# Side-chain changes in a minibinder for a ribonuclease P protein

The starting design is a 63-residue minibinder that lays its first and third helices against the protein component of ribonuclease P from Chitinophagaceae.

Target sequence: MAKPFGLGKKEKLKSRKQIDTLFASGKSFTVFPIRVTYRFVSSADEHHAQIGVTVSKRYFKKAVDRNKVKRLLREAYRLQKAELAGQLQQSKLKAYLFFIYTDKTIASFDVFKTAMSACLRKLQNKLATVHEDTV

Starting binder: GDEDEAMDKQDFLTAIRMLKGMLGPRKAKRLQKIAERLMKKYPGNYADAQDELVEAFEEIRNQ

Modelled complex:
Amino acid sequence: MAKPFGLGKKEKLKSRKQIDTLFASGKSFTVFPIRVTYRFVSSADEHHAQIGVTVSKRYFKKAVDRNKVKRLLREAYRLQKAELAGQLQQSKLKAYLFFIYTDKTIASFDVFKTAMSACLRKLQNKLATVHEDTV
Amino acid sequence: GDEDEAMDKQDFLTAIRMLKGMLGPRKAKRLQKIAERLMKKYPGNYADAQDELVEAFEEIRNQ
């Protein structure tokens, strides 16, 4: 059987207005100790995620500690981003992802990895709801 | 140290671009004006500016 036009056709048939309505502004969720603010946008030629990371000076007074947290967030993302990146390319979407660390102590890297994995799975599920099957 | 403070500035500039990208053109313009005021309010203290930038973004996007 010929591969259905569904995946490529769904991407082509998916209305830009439909996508823009679903992701009209940034939305957020938390998987402690990471809060994610995200937006997916239609793009003609950029089908990847652009990320930012932050942590509050209220919790980490020393810049070296803030930078350590930021590096741990970036590394946890880098190690696990492949599935989301493929999904964005397949869906022809650009993502803005802003990760905020919300604890006052620096967790182990295993905690960063586990929380980031859950964050990325939630983002993948949100993208999957954009691909409506033909009723 | 000074390298870590330079990283705070780079992260603040990145946050401006990222958070504007999450808003429509009108709201992004408002955030840009706030970011410029924050740089004056916290000269050389980009971590405090970034904390307030994130708060302003949350308020703007909910309007």
């Amino acid at each position: 059987m010929a591969k259905p036009f569904g995946l490529g056709k769904k991407e082509k048939l998916k209305s830009r207005k439909q996508i823009d309505t679903l992701f009209a502004s940034g939305k957020s969720f938390t998987v402690f100790p990471i809060r994610v603010t995200y937006r997916f946008v239609s793009s003609a030629d950029e089908h990847h995620a652009q990320i930012g990371v932050t942590v509050s000076k209220r919790y980490f007074k020393k810049a070296v500690d803030r930078n350590k947290v930021k590096r741990l967030l970036r590394e946890a993302y880098r190690l696990q981003k492949a599935e989301l990146a493929g999904q964005l390319q397949q869906s022809k979407l650009k993502a803005y992802l802003f990760f905020i660390y919300t604890d006052k102590t620096i967790a182990s890297f295993d905690v960063f990895k586990t929380a980031m994995s859950a964050c990325l799975r939630k983002l993948q599920n949100k993208l999957a709801t954009v691909h409506e099957d033909t009723v | 140290g000074d390298e870590d403070e330079a990283m705070d500035k780079q992260d603040f500039l990145t946050a401006i671009r990222m958070l504007k990208g999450m808003l429509g053109p009108r709201k992004a313009k408002r955030l840009q004006k706030i970011a410029e005021r924050l740089m004056k309010k916290y000269p050389g203290n980009y971590a405090d500016a970034q904390d307030e930038l994130v708060e302003a973004f949350e308020e703007i996007r909910n309007q």

All structures and effects on binding here are computed predictions, with nothing measured.

In the middle of the interface, binder Ala15, Met18, Leu19, Met22 and Val54 cover a patch of target strands that includes Tyr96 and Phe98. Binder Asp8 and Asp11 face a target helix bearing the positive charges of Arg66, Lys70 and Arg74. From the binder's third helix, Asp48 and Asp51 reach a target loop containing Ser56 and Lys57.

Each variant changes the binder and is compared with the parent sequence, meaning the best design up to that point.

## 1. Met7→Glu/Met22→Ile/Asn45→Thr

Does Met7→Glu/Met22→Ile/Asn45→Thr strengthen or weaken the complex? It greatly strengthens the predicted complex, and this variant becomes the parent sequence.

Glu7 stays against target Asn67, adding a hydrogen bond to it and a salt bridge to target Arg71. Ile22 keeps methionine's contacts with target Thr37, Tyr38, Arg39 and Tyr96, but gives up Leu97, Phe98 and a backbone hydrogen bond to Gly26. Thr45, in a binder loop, loses the hydrogen bond to target Lys57. The new charge pair or the stiffer isoleucine may help, but this variant cannot separate the three changes.

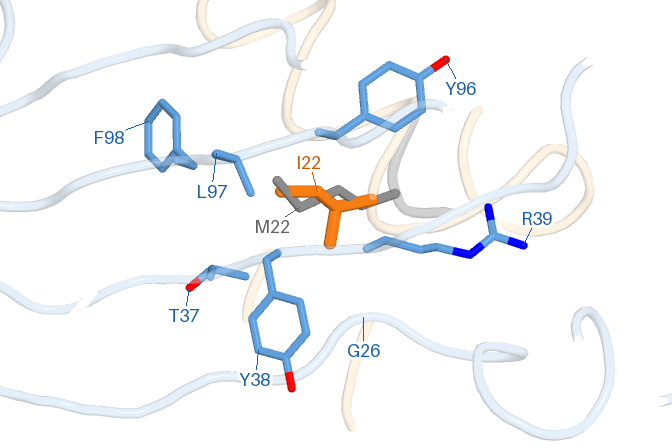
Met22→Ile is shown with the old side chain gray, the new one orange and target residues, including Thr37, Tyr38, Arg39 and Tyr96, blue. Only one of the repeated predictions is pictured each time, with dashes for its possible hydrogen bonds; a bond that most other predictions lack is treated as absent in the text.

## 2. Asp51→Ser

Is Asp51→Ser tolerated without loss of affinity? No, predicted affinity falls sharply, so Asp51 stays.

The aspartate hydrogen-bonds to target Ser56 and to the backbone of target Lys57. Serine only grazes the loop, and binder Ala47 also loses touch with target Lys57. A new hydrogen bond from binder Gln50 to the backbone of target Val53 does not compensate. Serine probably lacks the reach and charge to hold this loop.

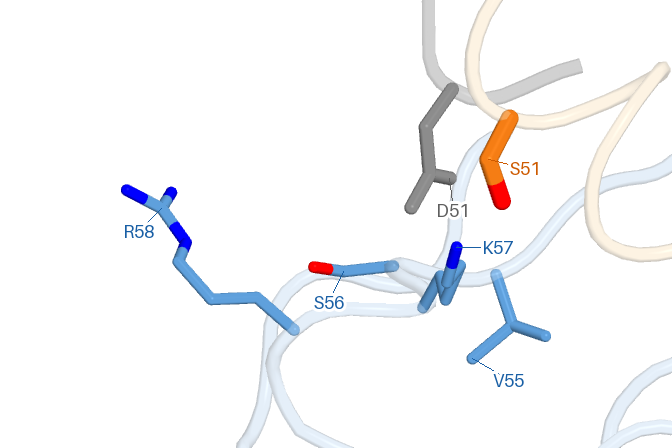
Asp51→Ser is shown beside target Val55, Ser56, Lys57 and Arg58.

## 3. Asp4→Val

What is the verdict on Asp4→Val? Neutral for predicted binding, and the parent sequence stands.

Early in the first helix, Asp4 touches target Ala63 and Val64 and hydrogen-bonds to target Asn67. Valine retains only the Ala63 contact. Among shifts elsewhere, binder Glu58 gains a salt bridge to target Arg35, so the lost bonds may be either unimportant or offset.

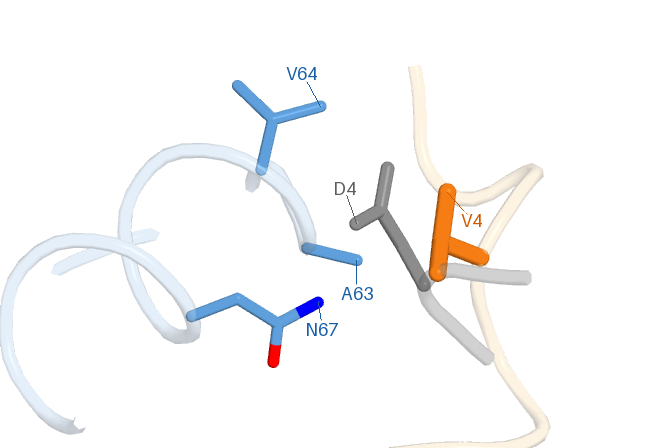
Asp4→Val is shown with target Ala63, Val64 and Asn67.

## 4. Met18→Ile

Would Met18→Ile make a stronger or a weaker binder? A stronger one, by prediction, and the change joins the parent sequence.

Both side chains rest against target Gln50, Ile51 and Tyr96, but isoleucine trades target Leu97 for the ring of Phe98. A branched, less flexible hydrophobic residue may fit this aromatic patch more snugly and lose less freedom on binding.

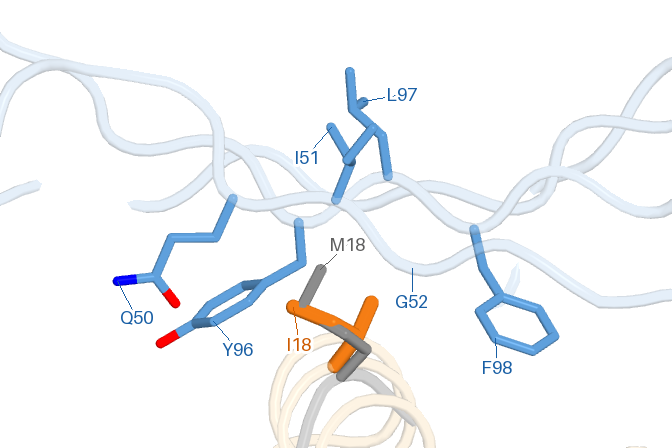
Met18→Ile is shown among target Gln50, Ile51, Tyr96, Leu97 and Phe98.

## 5. Asp48→Ser

Frankly, is Asp48→Ser bad news for binding? No, the prediction is neutral, and Asp48 is retained.

A salt bridge to target Lys57 becomes a hydrogen bond to the same lysine, while binder Ala47 gains contact with target Arg66. A neutral polar partner appears to be enough at this spot beside the loop.

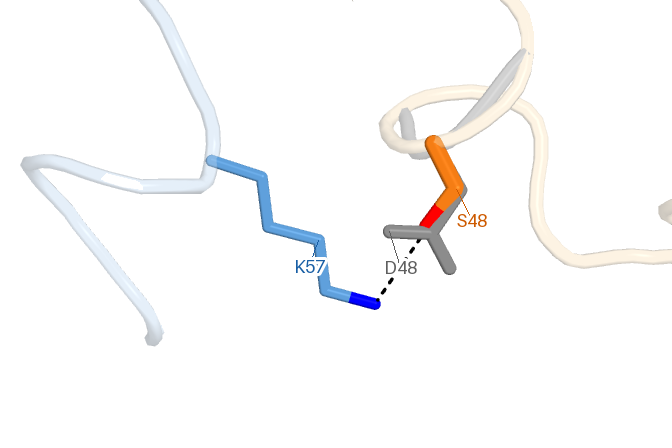
Asp48→Ser is shown next to target Lys57.

## 6. Val54→Ile

After Val54→Ile, does binding go down? No, modelled binding stays level, and the parent sequence keeps valine.

Either residue leans from the third helix onto target Phe98. There seems to be room for the extra carbon, but it reaches no new partner.

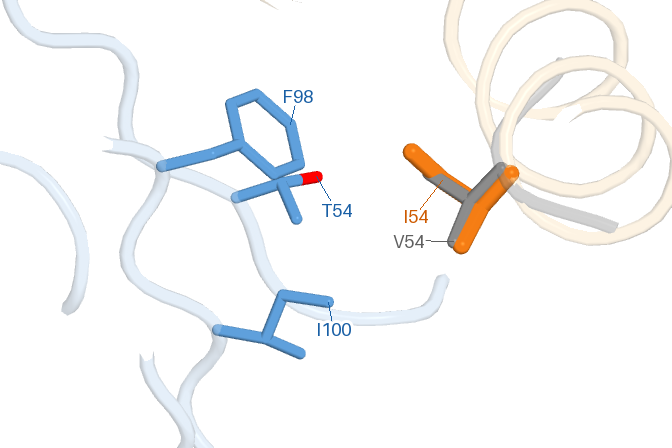
Val54→Ile is shown with target Thr54, Phe98 and Ile100.

## 7. Ile18→Val/Leu19→Phe/Arg61→Ala

Does Ile18→Val/Leu19→Phe/Arg61→Ala strengthen or weaken the complex? It is predicted to do neither, and none of these changes is carried forward.

Val18 meets the same target residues as isoleucine, and Phe19 takes over leucine's contact with target Phe98, although binder Val54 loses its own. Ala61 gives up a hydrogen bond to the backbone of target Gly26, but also removes a positive charge from beside target Arg35. Each change may be harmless, or gains and losses may cancel.

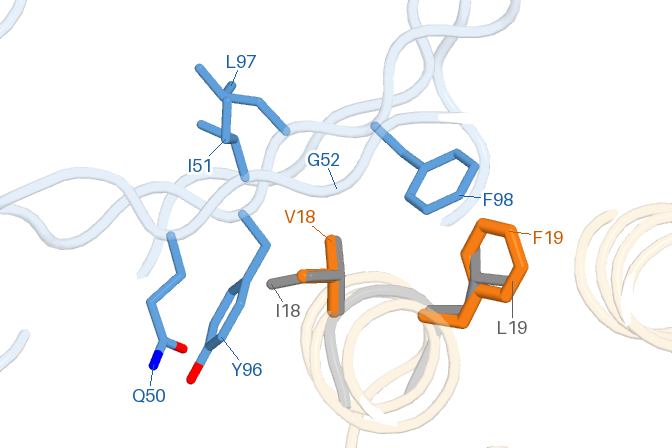
Ile18→Val/Leu19→Phe is shown against target Gln50, Ile51, Tyr96 and Phe98.

## 8. Gln50→Leu

Is the binder's Gln50→Leu tolerated without loss of affinity? Yes, computed affinity is about the same, and the parent sequence is left as it is.

Glutamine hydrogen-bonds to Thr54 on a target strand, whereas the nonpolar leucine only brushes it. That bond apparently contributes little on balance.

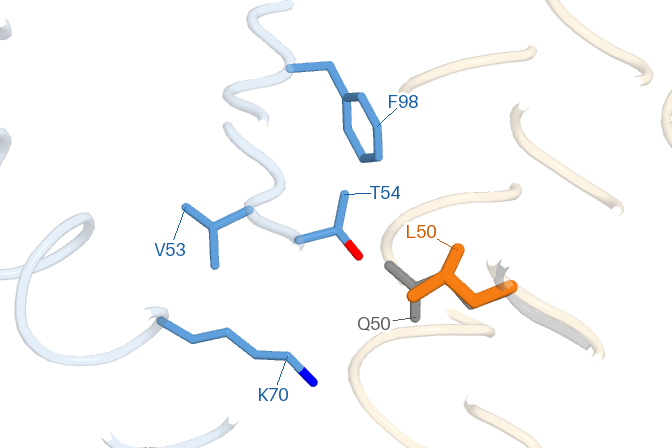
Binder Gln50→Leu is shown with target Val53, Thr54, Lys70 and Phe98.

## 9. Asp11→Tyr

And the verdict on Asp11→Tyr? Neutral in the prediction, so Asp11 remains.

Tyrosine forfeits salt bridges to target Lys70 and Arg74, and lies against target Val53 and Lys70. Binder Asp4 and Ala47 also pick up contacts with the target helix. The added packing plausibly makes up for the lost charge pairing.

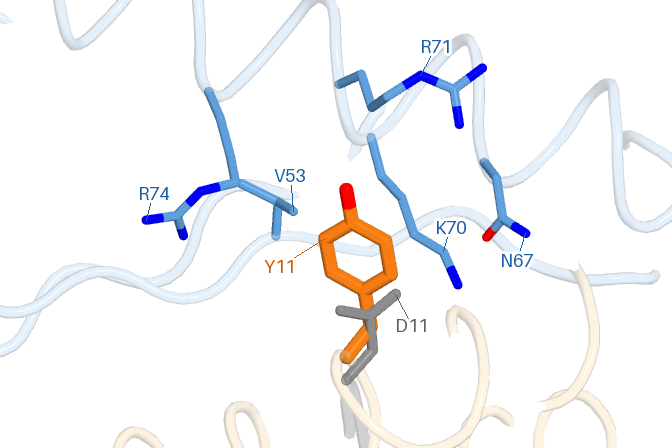
Asp11→Tyr is shown near target Val53, Lys70 and Arg74.

## 10. Glu7→Arg

With Glu7→Arg, would the binder be stronger or weaker? Neither, as expected binding is comparable, and Glu7 stays.

Arginine still touches target Asn67, but loses the hydrogen bond to it and the salt bridge to target Arg71. Since even a reversed charge is accepted, that salt bridge is unlikely to explain the first variant's gain by itself.

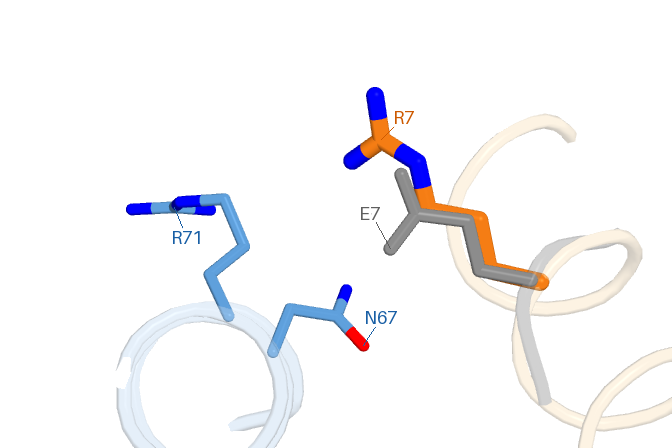
Glu7→Arg is shown with target Asn67 and Arg71.

## 11. Ile22→Leu

Is Ile22→Leu bad news for binding? No, it makes little predicted difference, and the parent sequence keeps Ile22.

Leucine covers the same strand residues, target Thr37, Tyr38, Arg39 and Tyr96. The backbone hydrogen bond to target Gly26 returns without evident benefit, which suggests that covering this surface matters more than making that bond.

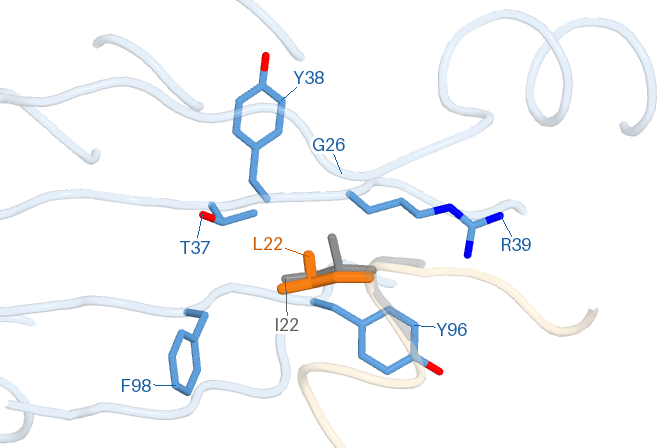
Ile22→Leu is shown with target Gly26, Thr37, Tyr38, Arg39 and Tyr96.

## 12. Gly1→Thr

Does binding drop after Gly1→Thr? No, it holds steady in the prediction, and the change is not kept.

Neither residue makes a lasting contact with the target from the binder's amino terminus, so an added side chain presumably has nothing to act on.

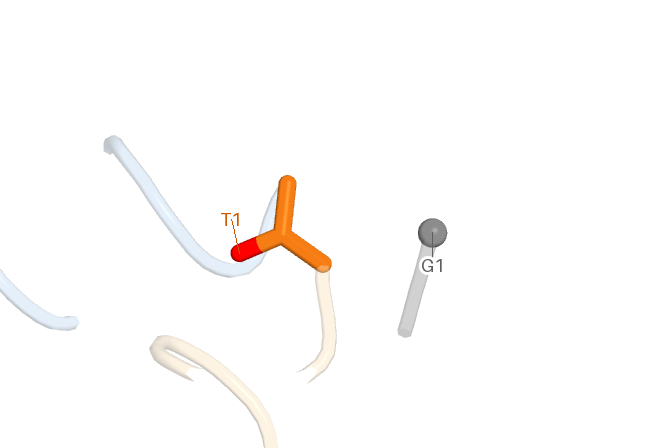
Gly1→Thr is shown with the old binder laid onto the new pose and no target residue near enough to draw.

## 13. Leu19→Ala

Does Leu19→Ala strengthen or weaken the complex? It weakens the modelled complex severely, so Leu19 stays.

Leucine reaches from the first helix to target Phe98, while alanine has no stable contact with the target. Binder Phe57 now meets that ring, but fails to rescue the design. Binder Asp51 also loses its hydrogen bond to target Ser56, hinting that a gap in the hydrophobic centre disturbs the hold on the loop too.

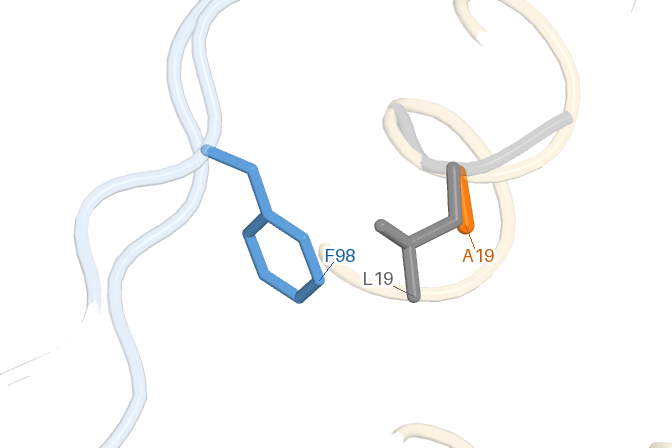
Leu19→Ala is shown beside target Phe98.

## 14. Glu7→Asn

Can the binder take Glu7→Asn without losing affinity? Yes, predicted affinity is essentially unchanged, and the parent sequence stands.

The shorter, uncharged asparagine only skims target Asn67 and has no salt bridge to target Arg71. Together with the arginine variant, this suggests that binder position 7 is permissive.

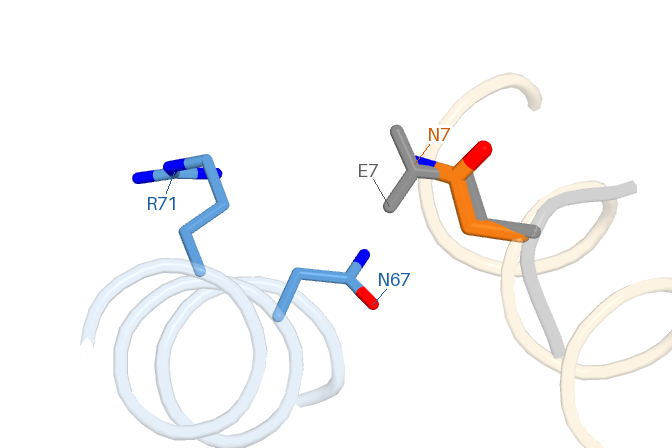
Glu7→Asn is shown with target Asn67 and Arg71.

## 15. Asp4→Gly

What is the call on Asp4→Gly? Neutral for computed binding, and Asp4 is kept.

Glycine loses the hydrogen bond to target Asn67 and makes only glancing contact there and at target Ala63. As with valine, the result implies that the aspartate is dispensable.

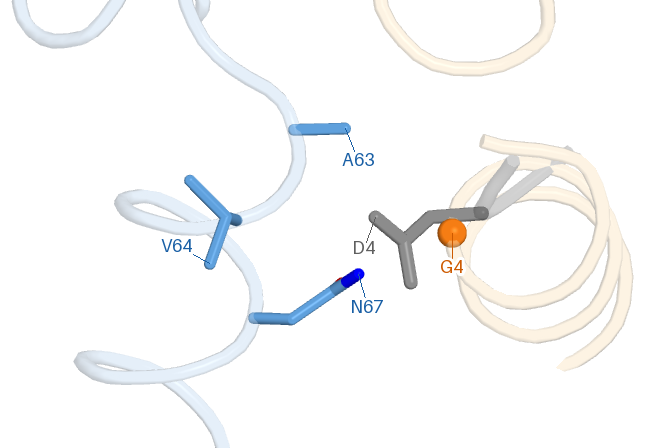
Asp4→Gly is shown with target Ala63, Val64 and Asn67.

## 16. Asp8→Glu

Would Asp8→Glu give a stronger or a weaker binder? A stronger one is predicted, and the change is carried forward.

Both acids form salt bridges with target Arg66 and Lys70, so the pairing alone does not explain the gain. Elsewhere, binder Ala47 meets target Arg66, binder Gln50 settles against target Thr54, and target Asn67 gains a hydrogen bond with the backbone of binder Asp4 while losing one with binder Glu7. The longer side chain may let the helices seat more comfortably.

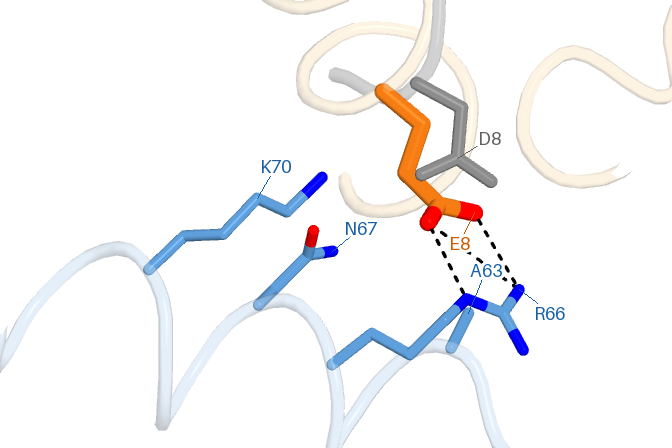
Asp8→Glu is shown with target Ala63, Arg66, Asn67 and Lys70.

## What does this target want from a binder?

The best design combines Met7→Glu/Asp8→Glu/Met18→Ile/Met22→Ile/Asn45→Thr. It is predicted to bind far better than the start, with a confidently modelled interface.

Final binder: GDEDEAEEKQDFLTAIRILKGILGPRKAKRLQKIAERLMKKYPGTYADAQDELVEAFEEIRNQ

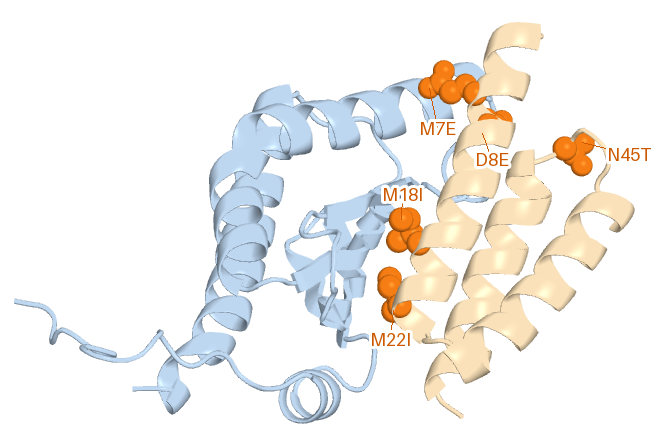
The whole final complex is shown with the target pale blue, the binder pale orange and the side chains that differ from the start as orange spheres.

The predictions favor hydrophobic cover over target Tyr96 and Phe98. Binder position 19 appears to need bulk: leucine serves, and phenylalanine is accepted alongside other changes. Isoleucine is preferred to methionine at binder position 18, while isoleucine or leucine suits position 22 and valine or isoleucine suits position 54.

Among polar contacts, they favor binder Asp51 against the target's Ser56 and Lys57, and glutamate over aspartate at binder position 8, facing target Arg66 and Lys70. Binder positions 1, 4, 7, 11, 48 and 50 accept the replacements tried individually, so a modelled salt bridge or hydrogen bond is not always a necessary one.

The changes to avoid are shrinking binder Leu19 to alanine and replacing binder Asp51 with serine, each of which brings a large predicted loss of binding.